# Shaping a minibinder for a DUF2293 protein

The target, a DUF2293 domain-containing protein from Hyphomicrobiales: MKRASTARRRAVDKALTLLLPWVPFADAEAIRAHVDDRKLRTLPPAIAVWLATISHVRHVHTQYDALLDEGYERDAARHFVVDEINAVLTRWRATRLLDPEVDDIGDDA

The starting 93-residue minibinder: SEEVAEELLRLIERNYFLTKLFLKIGKKVLKMKDKKEQYKYAIEVAEEFAKKFPERAEDIAELLYLLLKVMESEKMLKEIVKMAEVMKEEFES

A model of the two together, with the target as the first chain:
Amino acid sequence: MKRASTARRRAVDKALTLLLPWVPFADAEAIRAHVDDRKLRTLPPAIAVWLATISHVRHVHTQYDALLDEGYERDAARHFVVDEINAVLTRWRATRLLDPEVDDIGDDA
Amino acid sequence: SEEVAEELLRLIERNYFLTKLFLKIGKKVLKMKDKKEQYKYAIEVAEEFAKKFPERAEDIAELLYLLLKVMESEKMLKEIVKMAEVMKEEFES
């Protein structure tokens, strides 16, 4: 297993602190672990942290997975939970929120 | 240049709409062989989306400007498309 570089690990820590000053420890650890995923290690650290944060909050702190289990399509489920995600991010004093205005380009359009 | 590619990456990371629009245009362009047709396609799609989403027109225009510059290098466009695909997949998970 290749280790993340010390420089990258420091950049991830800095990005996480800047993005989520009040994130609980357990959530921060889960986000850090997700950022180390093979796919996300190919992205610049700040981008990886943002995406891992959104994914973590969506799956852990919203009804997203329950909506999928009920048969909602992913696009619809993501749309329905945006406000819940932003409420969590706000509680964590996040410096960025998810933008709800851009949900569907329409691949066929 | 690498500065243009970095600026484009920062722009599309800011929201899912720009990531999806970039991928729509970039992936199609990579399948084309004629440079003139590539530029025409990119401009036409960007104009179409700017009309459809006028509140995003400034962001779309900036995306088009940077995309046209990156399109000068097939290698660079391929690299950014790969990263944008990872970004889109993660956002959608």

The target site combines a helical face, bearing Leu40, Leu43, Ile47, Trp50 and Leu51, with an acidic tail around Ile105. The binder's first and fifth helices meet the face, while its second and third meet the tail. All structures and binding effects here are computed, not measured. Each design is compared with its parent, the best design so far.

## The helical face and its edges

Does the design with Leu9 to Gln, Glu90 to Arg and Ser93 to Thr bind less well than the parent? Yes, far less well in the prediction. In the parent, Leu9 touches target Ile47, Glu90 hydrogen-bonds to target His34, and Ser93 to target Ser55. The variant has no reliable pose, so the damage cannot be traced.

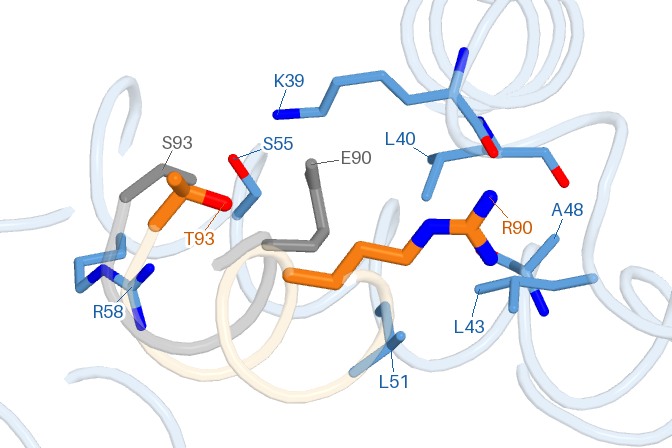
Glu90 to Arg and Ser93 to Thr on the parent's pose, old side chains gray and new orange, with target residues including Leu40, Leu51 and Ser55 in blue. Only one of the repeated predictions is pictured each time, with dashes for its possible hydrogen bonds; the text follows the consensus of the predictions, so the two can differ.

How do Tyr16 to Lys, Lys20 to Arg and Val86 to Glu affect the bound state? The modelled complex is destabilised. Binder position 86 trades packing against target Lys39 and Leu43 for a hydrogen bond to Thr42, while Arg20 leaves target Ile105 and sits near Arg78. Lost nonpolar contact and charge repulsion may both contribute.

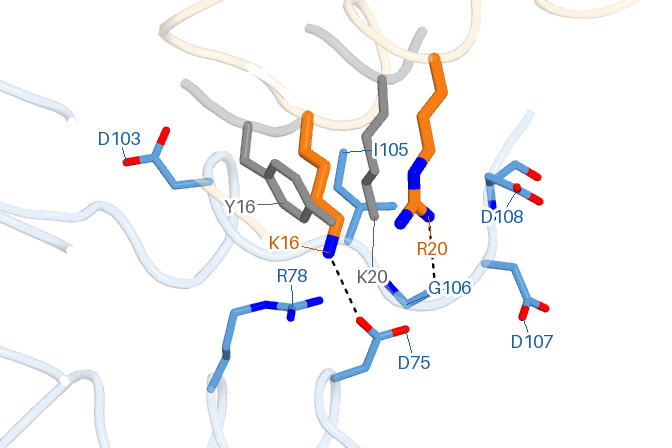
Lys20 to Arg and Tyr16 to Lys, with target Arg78, Ile105 and Asp108.

What does Glu90 to Trp do to affinity? Predicted affinity increases, and this design becomes the parent. This fifth-helix position gives up its hydrogen bond to target His34 but still lies against His34, Leu40 and Leu51, adding Asp37, Ser55 and a backbone hydrogen bond to Arg58. The broad indole probably covers this partly nonpolar surface better than a carboxylate.

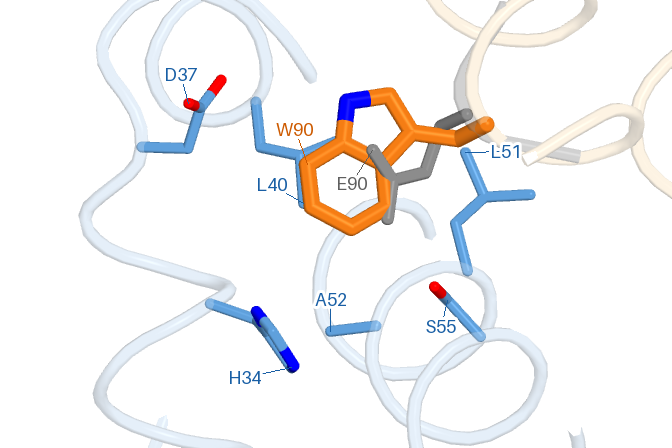
Glu90 to Trp among target His34, Asp37, Leu40, Leu51 and Ser55.

Does the Ser93 to Pro design bind less well than its parent? Yes, predicted binding is much weaker. The binder's terminal serine hydrogen-bonds to target Ser55 and, through backbone, to His59 and Arg74. Proline removes the hydroxyl and constrains the backbone, which may explain why no dependable pose emerges.

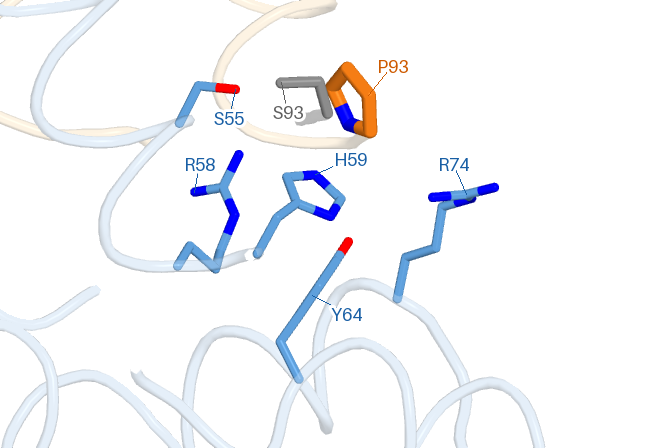
Ser93 to Pro, with target Ser55, His59 and Arg74.

## The acidic tail and the Leu51 patch

How would you characterise the impact of Arg56 to Lys? The computed bound state is destabilised. From a binder loop, arginine hydrogen-bonds to the backbone of target Pro100, whereas lysine only grazes Val102. Binder Phe53 also loses target Asp104. Since the charge is unchanged, arginine's reach and bonding geometry seem to matter.

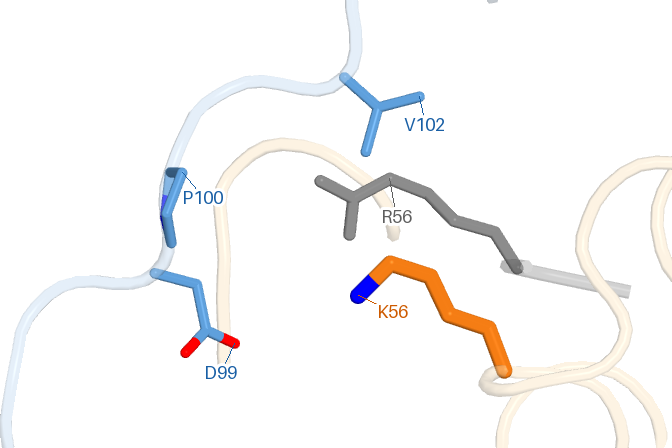
Arg56 to Lys near target Asp99, Pro100 and Val102.

What effect does Lys52 to Arg have on affinity? Affinity is predicted to decrease. This third-helix lysine only brushes target Asp104, and arginine finds no lasting partner. Neighbouring Phe53 loses its packing against target Val102 and Asp104, so the cost may be indirect.

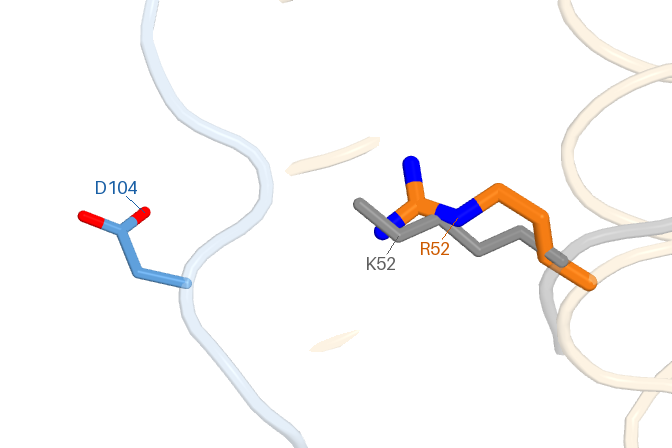
Lys52 to Arg, with target Asp104.

Does Trp90 to Ile weaken binding relative to the parent? Yes, modelled binding is weaker. Isoleucine retains target Leu40 and Leu51 but no longer reaches His34, Asp37 or Ser55. The position appears to reward breadth as well as hydrophobicity.

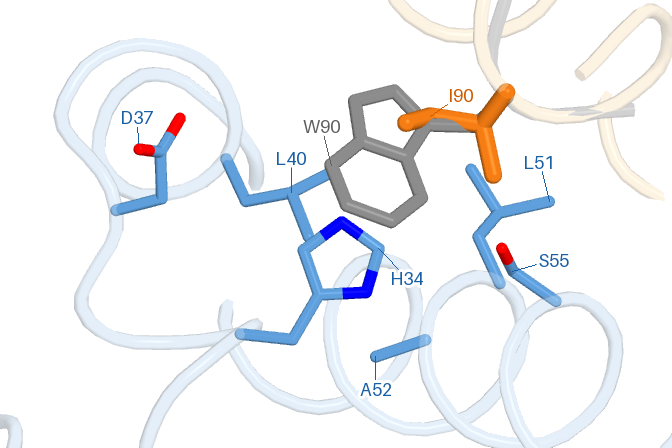
Trp90 to Ile among target His34, Leu40, Leu51 and Ser55.

How does Phe49 to Met alter the bound state? Its predicted stability is about the same, and the parent stays. Both side chains rest against target Ile105 from the third helix, suggesting that this nonpolar contact needs no ring.

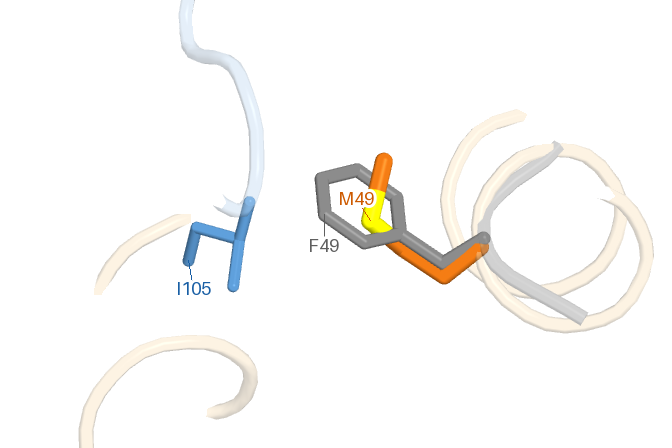
Phe49 to Met beside target Ile105.

What happens to affinity with Phe53 to Gln, Met87 to Arg and Glu92 to Gly? Computed affinity falls sharply, with no trustworthy pose. In the parent, Phe53 lies on target Val102 and Asp104, Met87 on target Leu43, Ile47 and Leu51, and Glu92 on target Arg78. A charge in the nonpolar patch is a plausible cause, though glycine could also loosen the fifth helix.

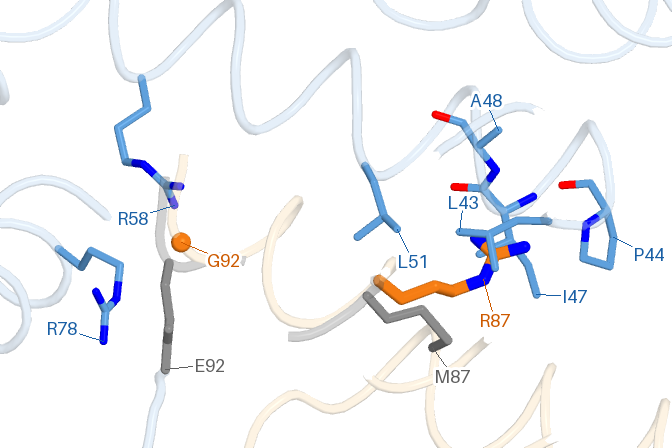
Glu92 to Gly and Met87 to Arg on the parent's pose, with target Leu43, Ile47, Leu51 and Arg78.

## Around target Trp50 and Asp99

Does the Asn15 to Gly design bind less well than the parent? No, it is predicted to bind better, and it becomes the parent. This binder loop residue surrenders a hydrogen bond to target Asp99, but nearby Glu13 gains packing against target Trp50 and Arg96. Glycine's backbone freedom may let the end of the first helix settle closer.

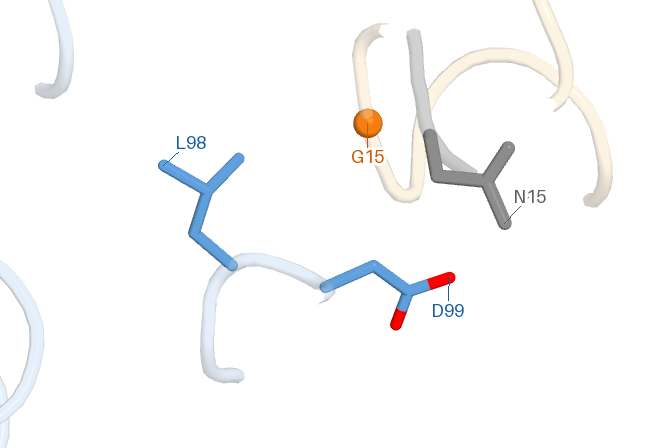
Asn15 to Gly near target Leu98 and Asp99.

How would you describe the impact of Arg14 to Lys? The modelled bound state is strongly destabilised. At the end of the first helix, arginine holds target Asp99 through a salt bridge, packing and a hydrogen bond between backbones. Lysine scarcely reaches it, apparently losing that anchor without supplying another.

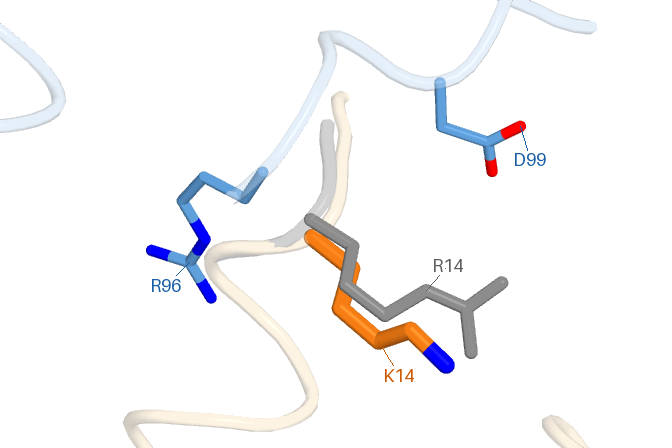
Arg14 to Lys, with target Arg96 and Asp99.

What do Glu13 to Gly, Arg14 to Phe and Phe91 to Tyr do to affinity? Predicted affinity increases, and all three swaps carry forward. Position 13 loses its packing and its salt bridge to target Arg96. Phe14 leaves target Asp99 for Ala46, Ile47, Trp50 and Arg96, much of the surface Glu13 had covered. Tyr91 adds a hydrogen bond to target Trp50. Aromatic packing seems to replace the charged anchors, although no swap can be credited alone.

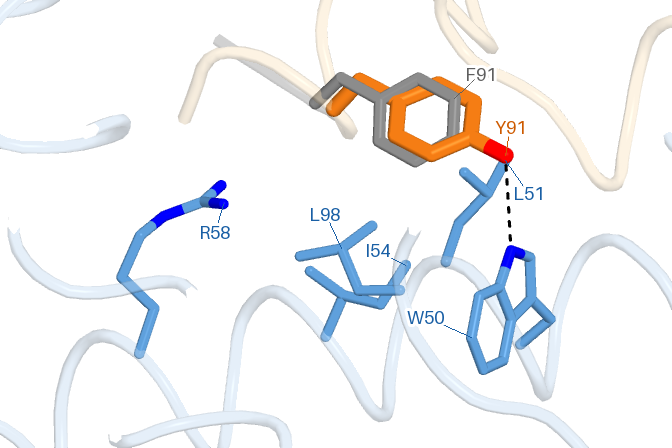
Phe91 to Tyr among target Trp50, Leu51, Ile54 and Arg58.

Does the design with Gly13 to Tyr, Lys24 to Gln and Ser93 to Glu bind less well? Yes, it is expected to bind far less well than the parent. Tyr13 settles on target Ile47 and Trp50 while binder Phe14 loses target Ala46 and Ile47, suggesting competition for space. Position 24 also loses its salt bridge to target Asp108, and position 93 its hydrogen bond to target Ser55.

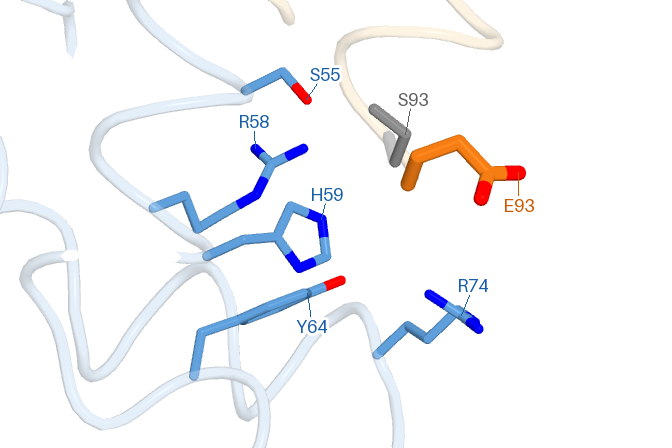
Ser93 to Glu, with target Ser55, His59, Tyr64 and Arg74.

How does the bound state respond to Gly13 to Pro, Phe49 to Asp and Glu55 to Arg? It is destabilised in the prediction. Binder loop position 55 exchanges a like-charge approach to target Asp103 for a salt bridge with Glu101. However, Asp49 hardly meets target Ile105, and Phe14 slips off target Ala46, Ile47 and Trp50, perhaps because the adjacent proline distorts the helix.

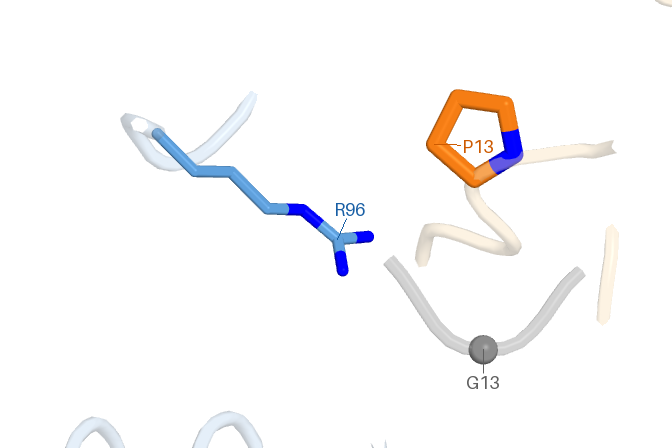
Gly13 to Pro near target Arg96, with the parent laid onto the new pose.

How does Phe14 to Ser change affinity? Computed affinity decreases. Serine only skims target Trp50 and Arg96 and loses Ala46 and Ile47. This single swap supports the inference that the phenyl ring's packing contributes in its own right.

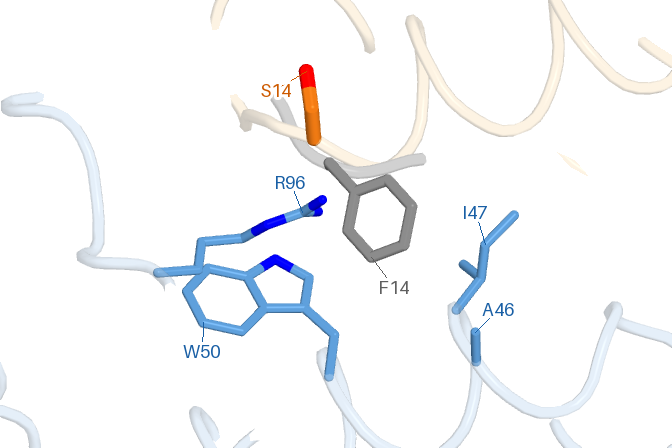
Phe14 to Ser, with target Ala46, Ile47, Trp50 and Arg96.

## The binder's fifth helix and the target's tail

Do Arg10 to Ile, Tyr91 to Gln and Glu92 to Pro weaken binding? Yes, predicted binding is far weaker. Ile10 gains contact with target Ile47, but Gln91 loses target Ile54 and the hydrogen bond to Trp50. Pro92 keeps target Arg78 yet may disturb the fifth helix, where binder Val86 and Trp90 both shed contacts.

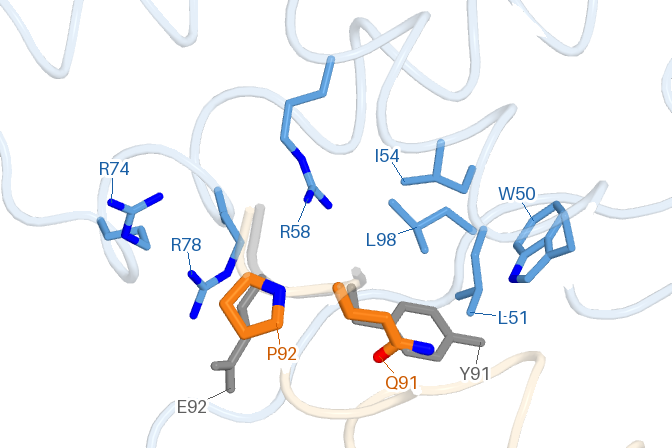
Tyr91 to Gln and Glu92 to Pro, with target Trp50, Ile54 and Arg78.

What is the impact of Phe53 to His on the bound state? Its modelled stability is essentially unaltered, so the parent stays. This loop residue moves from target Asp103 to Val102 and hydrogen-bonds to Asp104, while binder Lys88 gains a salt bridge to target Asp107. The contacts do not explain why no benefit follows.

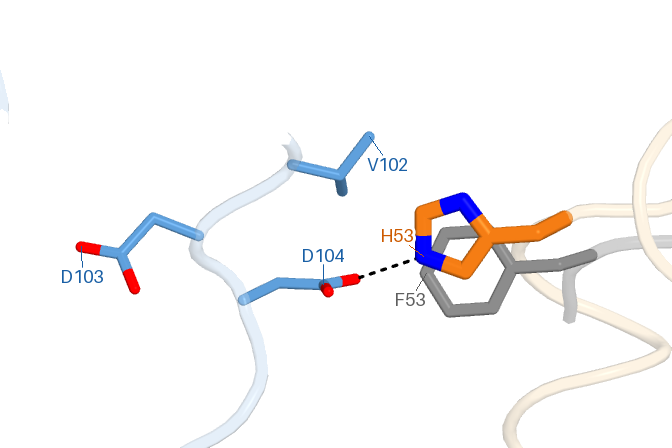
Phe53 to His beside target Val102, Asp103 and Asp104.

What effect do Tyr16 to Phe, Val86 to Arg and Met87 to Leu have on affinity? Predicted affinity drops greatly, and the pose is uncertain. In the parent, Tyr16 touches target Glu101, Val86 meets target Lys39 and Leu43, and Met87 covers target Leu43, Ile47 and Leu51. Arginine might be repelled by Lys39, or branched leucine might fit poorly; these effects cannot be separated.

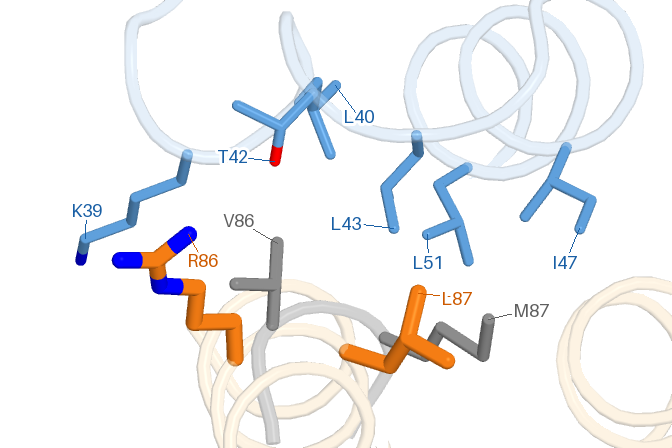
Val86 to Arg and Met87 to Leu, with target Lys39, Leu43, Ile47 and Leu51.

## The whole interface

The best design carries Glu13 to Gly, Arg14 to Phe, Asn15 to Gly, Glu90 to Trp and Phe91 to Tyr. It is predicted to bind far better than the start, with a confidently modelled interface.

Its sequence: SEEVAEELLRLIGFGYFLTKLFLKIGKKVLKMKDKKEQYKYAIEVAEEFAKKFPERAEDIAELLYLLLKVMESEKMLKEIVKMAEVMKEWYES

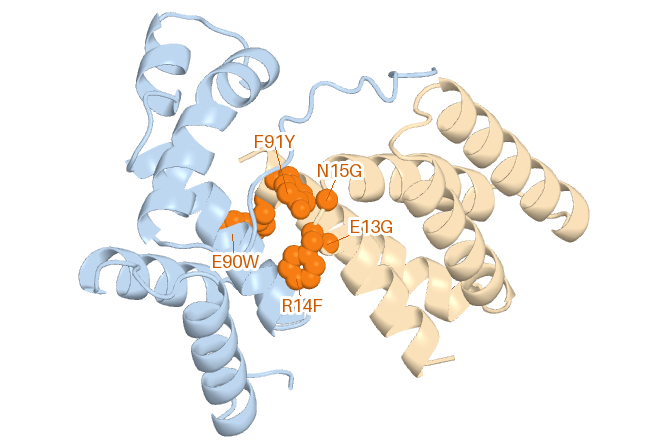
The final complex, target pale blue and binder pale orange, with side chains that differ from the start as orange spheres.

The predictions favour aromatic coverage of the target's helical face: binder Trp90 across His34, Leu40 and Leu51, and binder Phe14 across Ile47 and Trp50, with a flexible Gly15 beside it. Binder Gly13, Tyr91 and the nonpolar Val86 and Met87 also appear suitable, though they are tested only in combinations. Ser93 ends the chain with hydrogen bonds.

Along the target's tail, the predictions favour arginine at binder position 56 and lysine over arginine at 52, while accepting Phe or Met at 49 and Phe or His at 53. They disfavour shrinking Phe14 or Trp90, proline at 93, and the combinations that put charge at 86 or 87 or proline at 13 or 92. Even exchanging arginine and lysine carries a predicted cost wherever it is tried alone, so matching charge is no substitute for matching shape.